# Mutating a minibinder against a peptidoglycan binding-like domain

Target, from a peptidoglycan binding-like domain-containing protein: METPLPLTPAPEDPSPRAPGRPDPSQPGTPDPRLPEIPGTGVLRQGDSGHGVYELQVRLLQIPDIYSGGPIDGRYDTRLRAAVTLFQEQYGIRGDESGVYGDNTRFALMLRTK

Starting minibinder, 94 residues: MSPEELERIKRELREIFRRLDEYEPELRRMAREARDRPRLRQLLINLIEFSRFLIREYRESDGTDGEFIYTLYRLAKILHDFVADLIREHRAAQ

Modelled complex:
């Protein structure tokens, strides 16, 4: 007999019209799944995935670097420019300009939550 | 990861989502107040939309992929801590 235990872990449903994964029956915005990114941790223009989401949220915490920037998991030219600006304003050395390498990541994580 | 650790992470993730949902009305008020600061308004909207995206990704998962669940947890925690700081600073300025 199947137990009637609650079928959580369904999250609380946010009631507003949030963008999300496309439903085939519903036209809408692109649905960028969270792709897996290999474990090097270096991110550059053209990359996508969970590492890019983290980068975007962290850069939004630094004043005047990525103001109003999207959290869409895509390392585009705007994000590249924000990484470059962060590297310049905080004197980050050791990574290629506009590339989120280990030195830039360390500096960003030190300054963000 | 062990099944016990996965279940612990899921519990923490659900708590983070609950708190983000509780924050959303205040984030929307802050966005309405920031009409003359379009970058701040867009930031707040983007944070709300990202919160909803993470919740949907969790809800649509079957909860068995530990790497995927841990990824959601990591993103949700970073988002939560940022949002909590923004709200705390907004309240202190009232």
């Amino acid at each position: 007999m199947e137990t009637p235990l609650p079928l959580t872990p369904a999250p609380e449903d946010p009631s507003p019209r949030a963008p999300g994964r496309p439903d085939p029956s519903q036209p809408g915005t692109p649905d960028p799944r969270l792709p897996e990114i290999p474990g090097t941790g270096v991110l550059r223009q053209g990359d996508s995935g969970h590492g890019v989401y983290e980068l975007q949220v962290r850069l939004l915490q630094i004043p005047d670097i990525y103001s109003g920037g999207p959290i869409d998991g895509r390392y585009d030219t705007r994000l590249r420019a924000a990484v470059t600006l962060f590297q310049e304003q905080y004197g980050i050395r050791g990574d290629e300009s506009g590339v989120y390498g280990d030195n830039t990541r360390f500096a960003l994580m030190l300054r963000t939550k | 990861m062990s099944p016990e650790e996965l279940e612990r992470i899921k519990r923490e993730l659900r708590e983070i989502f609950r708190r983000l949902d509780e924050y959303e009305p205040e984030l929307r008020r802050m966005a309405r107040e920031a009409r003359d600061r379009p970058r701040l308004r867009q930031l707040l909207i983007n944070l709300i939309e990202f919160s909803r995206f993470l919740i949907r990704e969790y809800r649509e998962s079957d909860g068995t992929d530990g790497e995927f669940i841990y990824t959601l947890y990591r993103l949700a925690k970073i988002l939560h801590d940022f949002v909590a700081d923004l709200i705390r600073e907004h309240r202190a300025a009232q």

The site combines a helical stretch of the target, from His50 to Gln61, with a loop from Ser67 to Ile71. Target Tyr53, Val57, Leu60 and Ile71 offer nonpolar surface, while Glu54, Arg58 and Lys113 add charge. The binder meets them with its second and third helices.

All structures and outcomes here are computed rather than measured, and real binding may differ.

## Phe50Trp/Arg56Gln/Glu60Ser

In helix 2, binder Phe50 rests against target Tyr53, Val57 and Ile71, while binder Arg56 and Glu60 make no lasting contact. With these mutations, the binder is predicted to grip the target far worse than the starting design, which remains the running best.

No reliable binding arrangement emerges. Tryptophan may be too bulky, but its effect cannot be separated from the others.

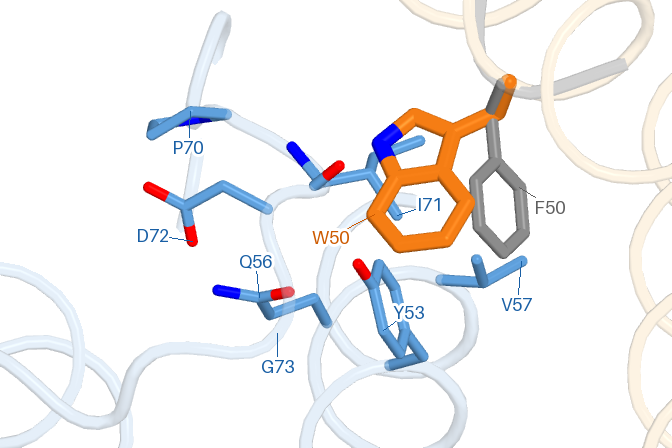
Phe50Trp overlaid on the earlier pose by target Tyr53, Val57 and Ile71, with the old side chain gray, the new one orange and target residues blue. Only one of the repeated predictions is pictured each time, with dashes for its possible hydrogen bonds; the discussion ignores those that don't recur across predictions.

## Arg39Lys/Gln42Arg/Glu49Ala

Along helix 2, Arg39 touches target Ser67, Gln42 touches target Gly68, and Glu49 has no consistent partner. Predicted affinity is greatly improved, and this design becomes the running best.

Lys39 and Arg42 keep the same partners, Ala49 grazes target Asp13, and the binder shifts, bringing its Glu67 against target Pro35. Removing a negative charge near Asp13 may help, though no single mutation can take the credit.

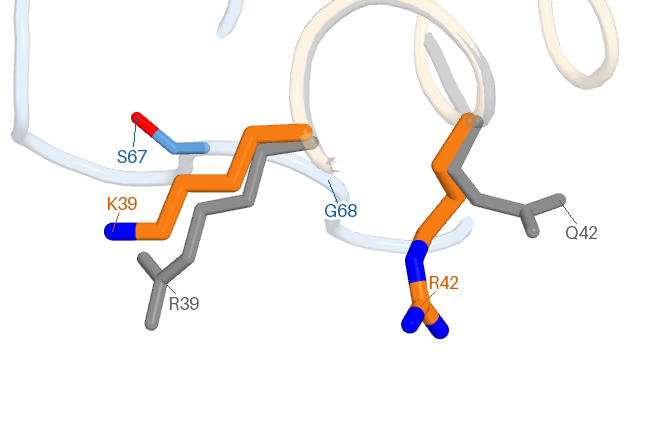
Arg39Lys and Gln42Arg beside target Ser67 and Gly68, in the new pose.

## Leu47Ser

Leu47, in helix 2, only brushes target Ile71. Carrying serine, the binder forms a modelled interaction far weaker than that of the running best.

Its placement becomes uncertain. So slight a contact hardly explains the loss; leucine may instead support the binder's own fold.

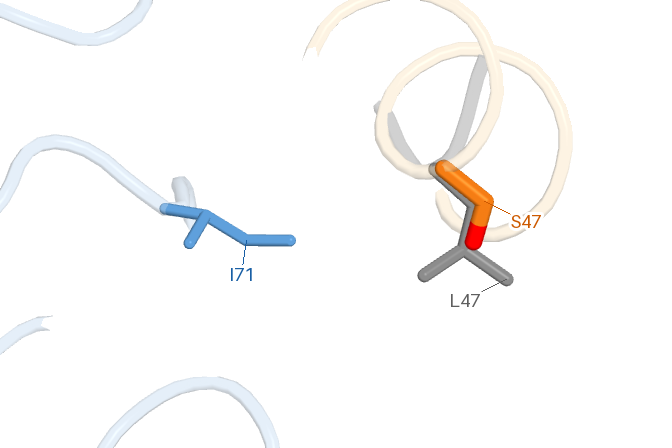
Leu47Ser near target Ile71, on the earlier pose.

## Thr64Ser/Glu67Asp/Asp85Glu

Binder loop residue Thr64 has no regular contact. In helix 3, Glu67 meets target Pro35, and Asp85 forms a salt bridge with target Lys113. Following these mutations, the complex shows impaired predicted binding.

The binder moves, Ser64 and Asp67 hold no contact, and Glu85 merely skims Lys113. The lost contacts plausibly contribute: preserving charge need not preserve geometry.

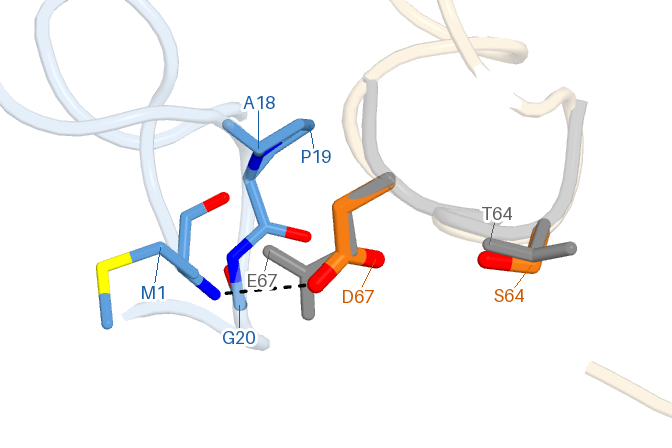
Glu67Asp and Thr64Ser in the new pose, with target Met1, Ala18, Pro19 and Gly20.

## Glu57Phe

Glu57, in helix 2, lightly touches target Arg17. With phenylalanine, the expected hold on the target is much looser.

The complex has no well-defined arrangement. Trading a possible charge attraction for an exposed nonpolar ring may be the cost.

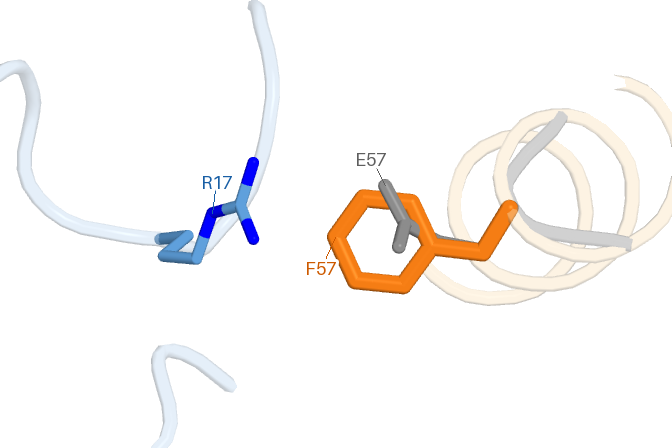
Glu57Phe near target Arg17, on the earlier pose.

## Phe50Ile

Isoleucine replaces the binder ring lying against target Tyr53, Val57 and Ile71. This design is predicted to grip the target far worse.

Its contacts cannot be assigned reliably. Being hydrophobic seems insufficient here, perhaps because a smaller, branched side chain cannot span the patch.

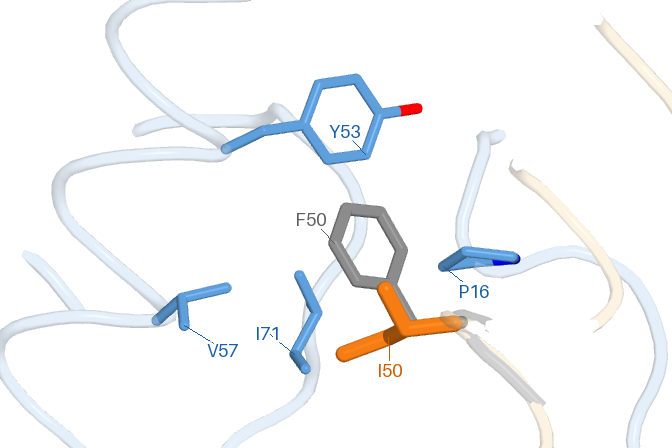
Phe50Ile by target Tyr53, Val57 and Ile71, on the earlier pose.

## Ala49Val/Asp65Arg/Glu67Ala

Binder Ala49 grazes target Asp13, binder loop residue Asp65 grazes target Arg33, and binder Glu67 leans on target Pro35. Computed affinity for this combination is severely compromised.

No clear docking results. Arg65 could repel Arg33, but any of the three mutations might be responsible.

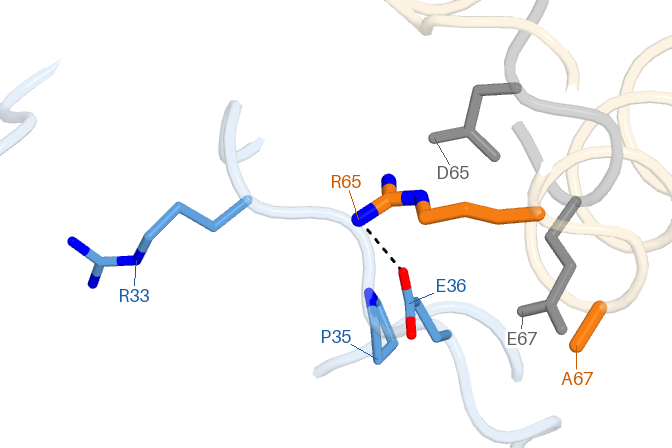
Glu67Ala and Asp65Arg with target Arg33, Pro35 and Glu36.

## Phe82Met

Phe82, in helix 3, covers target Leu60 and Gln61. With methionine, the predicted interaction is weaker than that of the running best.

Met82 keeps both partners and adds target Val57, but the binder shifts, losing the packing of its Glu67 against Pro35 and its Asp85 against Lys113. Losses elsewhere may outweigh the local gain.

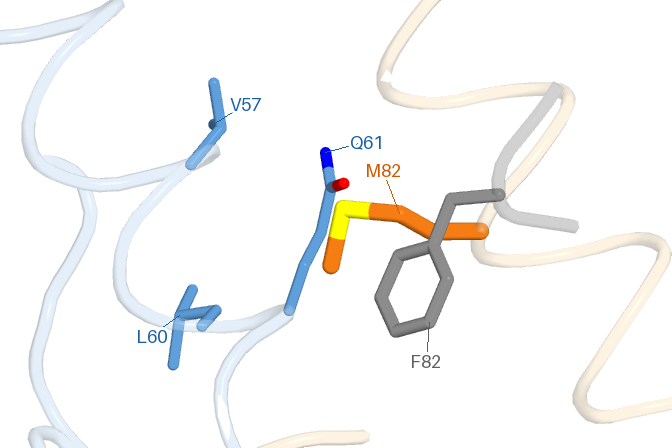
Phe82Met with target Val57, Leu60 and Gln61.

## Leu75Phe

Leu75, in helix 3, sits against target Tyr53 and Glu54. Following the change to phenylalanine, modelled binding is greatly impaired.

The binder cannot be placed with confidence. A large, rigid ring probably fits poorly in a space that suits leucine.

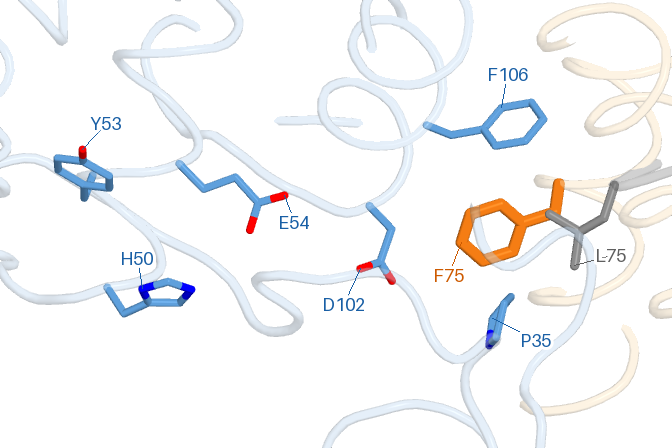
Leu75Phe with target His50, Tyr53, Glu54 and Phe106.

## Asn46Gln/Thr71Phe/Phe82Asp

Asn46, in helix 2, hydrogen-bonds to the backbone of target Gly69. In helix 3, Thr71 touches target His50, and Phe82 touches target Leu60 and Gln61. The predicted effect of changing all three is a far looser hold.

No dependable pose remains. Putting a charge beside nonpolar Leu60 is one possible cause, inseparable here from the two larger side chains.

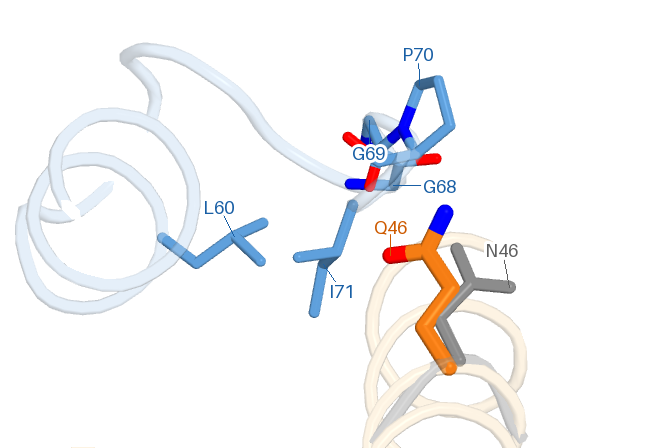
Asn46Gln by target Gly68, Gly69 and Pro70, on the earlier pose.

## Asp65Glu

This mutation lengthens the binder loop residue that just reaches target Arg33. With it, the binder is expected to grip the target far worse.

The bound arrangement is unresolved. The charge is unchanged, and the marginal contact does not explain the loss.

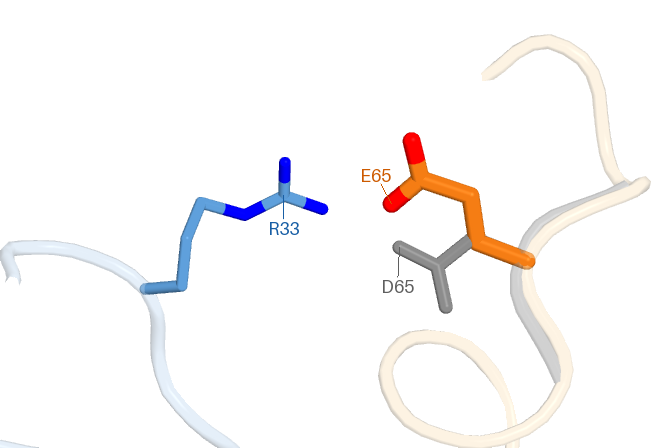
Asp65Glu near target Arg33, on the earlier pose.

## Lys39Asp

Binder Lys39 touches target Ser67, and aspartate reverses its charge. Predicted affinity is improved, making this design the running best.

Asp39 still meets Ser67 in a shifted pose. A shorter or negative side chain may suit this spot, though no new partner for it explains the gain.

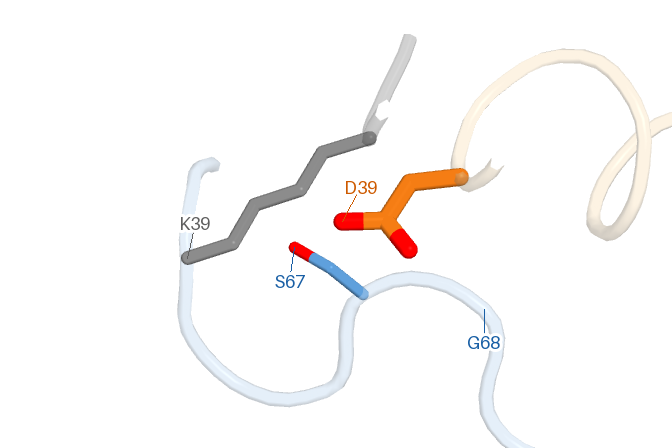
Lys39Asp with target Ser67 and Gly68.

## Arg56Lys/Leu72Ala/Asp85Tyr

Binder Arg56 and Leu72 have no persistent target contact, whereas Asp85 pairs with target Lys113. Carrying these mutations, the binder forms a computed interaction far weaker than that of the running best.

No trustworthy complex emerges. Tyrosine cannot keep the salt bridge, and alanine might loosen the binder's core, but neither effect is isolated.

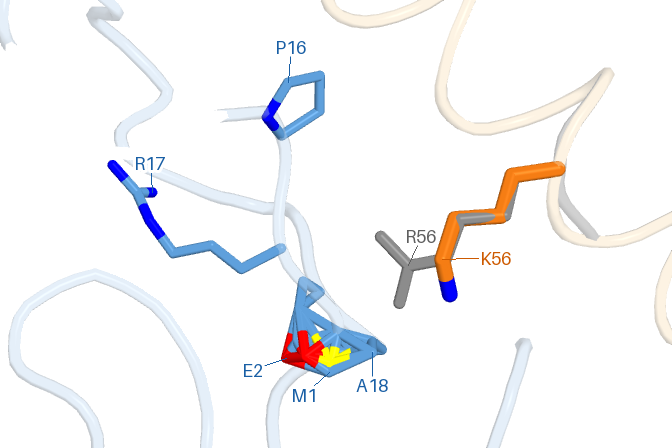
Arg56Lys near target Pro16, Arg17 and Ala18, on the earlier pose.

## Leu75Thr

Binder Leu75 now contacts target His50 as well as Tyr53 and Glu54. Following Leu75Thr, predicted binding is sharply impaired.

The binder's position is uncertain. Since small, polar threonine and bulky phenylalanine both fare badly, leucine's size and shape probably matter.

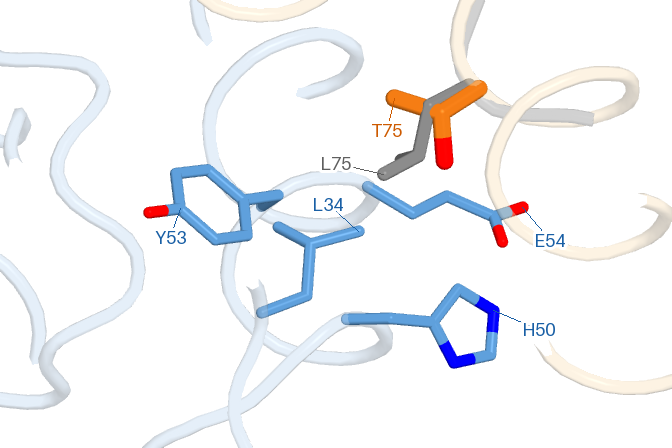
Leu75Thr by target His50, Tyr53 and Glu54, on the earlier pose.

## Leu43Ser/Phe53Trp/Phe82Met

In helix 2, Leu43 touches target Leu60 and Phe53 touches target Tyr53; binder Phe82 covers target Leu60 and Gln61. The modelled hold is neither appreciably tighter nor looser, so the running best stays.

Trp53 and Met82 keep those partners. As the binder shifts, its Ser43 and Asn46 gain hydrogen bonds to the backbone of target Gly68, while its Leu75 leaves target His50. Phe82Met alone is unfavorable in an earlier design, so its companions may compensate.

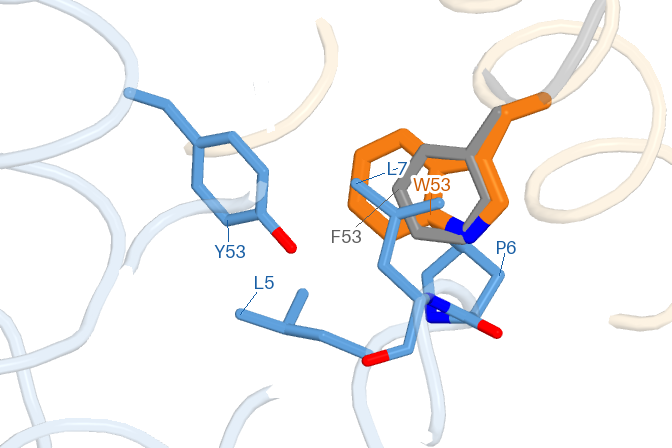
Phe53Trp in the new pose, with target Leu5, Pro6, Leu7 and Tyr53.

## Glu60Arg

Glu60, in helix 2, has no stable target partner. With arginine, the binder is predicted to grip about the same, and the mutation is not kept.

Arg60 also finds no partner, which may explain the tolerance, although a shift separates binder Leu75 from target His50.

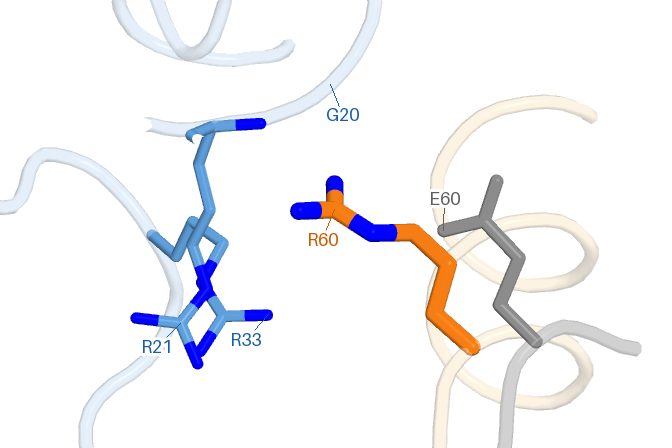
Glu60Arg with target Gly20, Arg21 and Arg33.

## Phe82His

Histidine replaces the binder ring over target Leu60 and Gln61. Expected affinity is heavily compromised.

No convincing pose is found. Histidine is aromatic but smaller and more polar; together with methionine's milder loss, this suggests a preference for nonpolar bulk.

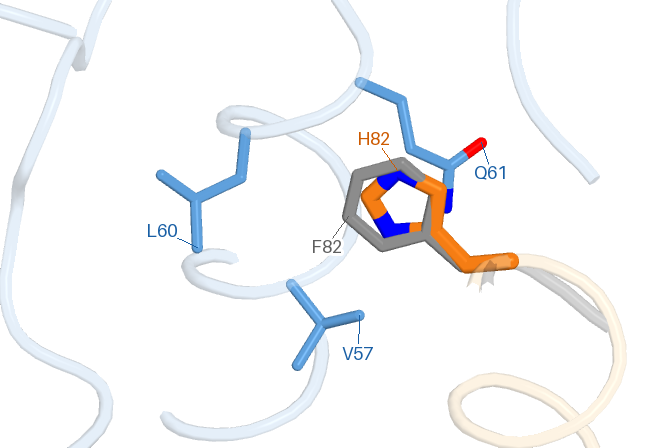
Phe82His by target Val57, Leu60 and Gln61, on the earlier pose.

## Thr71Pro

Thr71, early in helix 3, rests against target His50. Carrying proline, the binder forms a predicted interaction stronger than that of the running best, and this design takes its place.

Pro71 keeps the His50 contact as the pose shifts. Proline usually disrupts helices but is better tolerated near their start, and its ring may sit well against histidine.

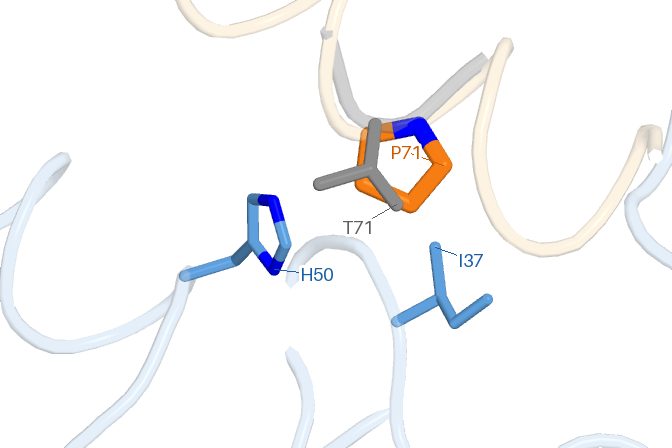
Thr71Pro in the new pose, with target Ile37 and His50.

## What this target wants

The best design overall carries Arg39Asp/Gln42Arg/Glu49Ala/Thr71Pro and is predicted to bind far better than the start, with a confidently modelled interface.

Final sequence: MSPEELERIKRELREIFRRLDEYEPELRRMAREARDRPDLRRLLINLIAFSRFLIREYRESDGTDGEFIYPLYRLAKILHDFVADLIREHRAAQ

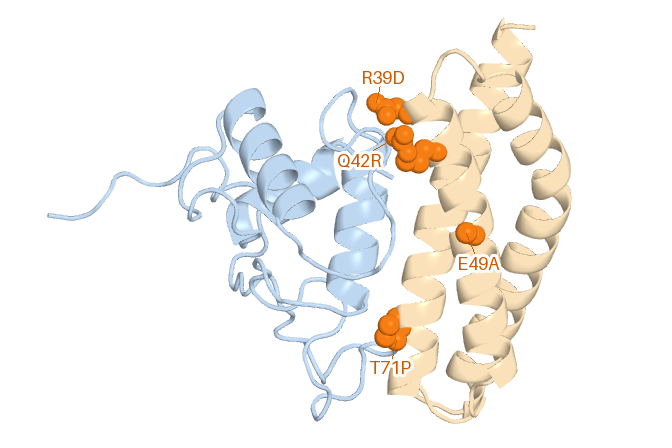
The final complex, with the target pale blue, the binder pale orange and side chains that differ from the start as orange spheres.

The predictions favor a closely fitted nonpolar center: binder Phe50 against target Tyr53, Val57 and Ile71; Leu75 against target His50, Tyr53 and Glu54; and Phe82 against target Leu60 and Gln61. Binder Leu43, Phe53 and Ile78 extend this surface, and salt bridges join binder Arg74 to target Glu54 and binder Asp85 to target Lys113, though none of these is tested alone.

Around that center, the predictions favor aspartate at binder position 39 and proline at 71, with Arg42 and Ala49 supported only as part of a combination. They argue against resizing binder Phe50 or Leu75, placing polar residues at 47, 75 or 82, and assuming that a residue with little target contact, such as binder Glu57 or Asp65, is free to change.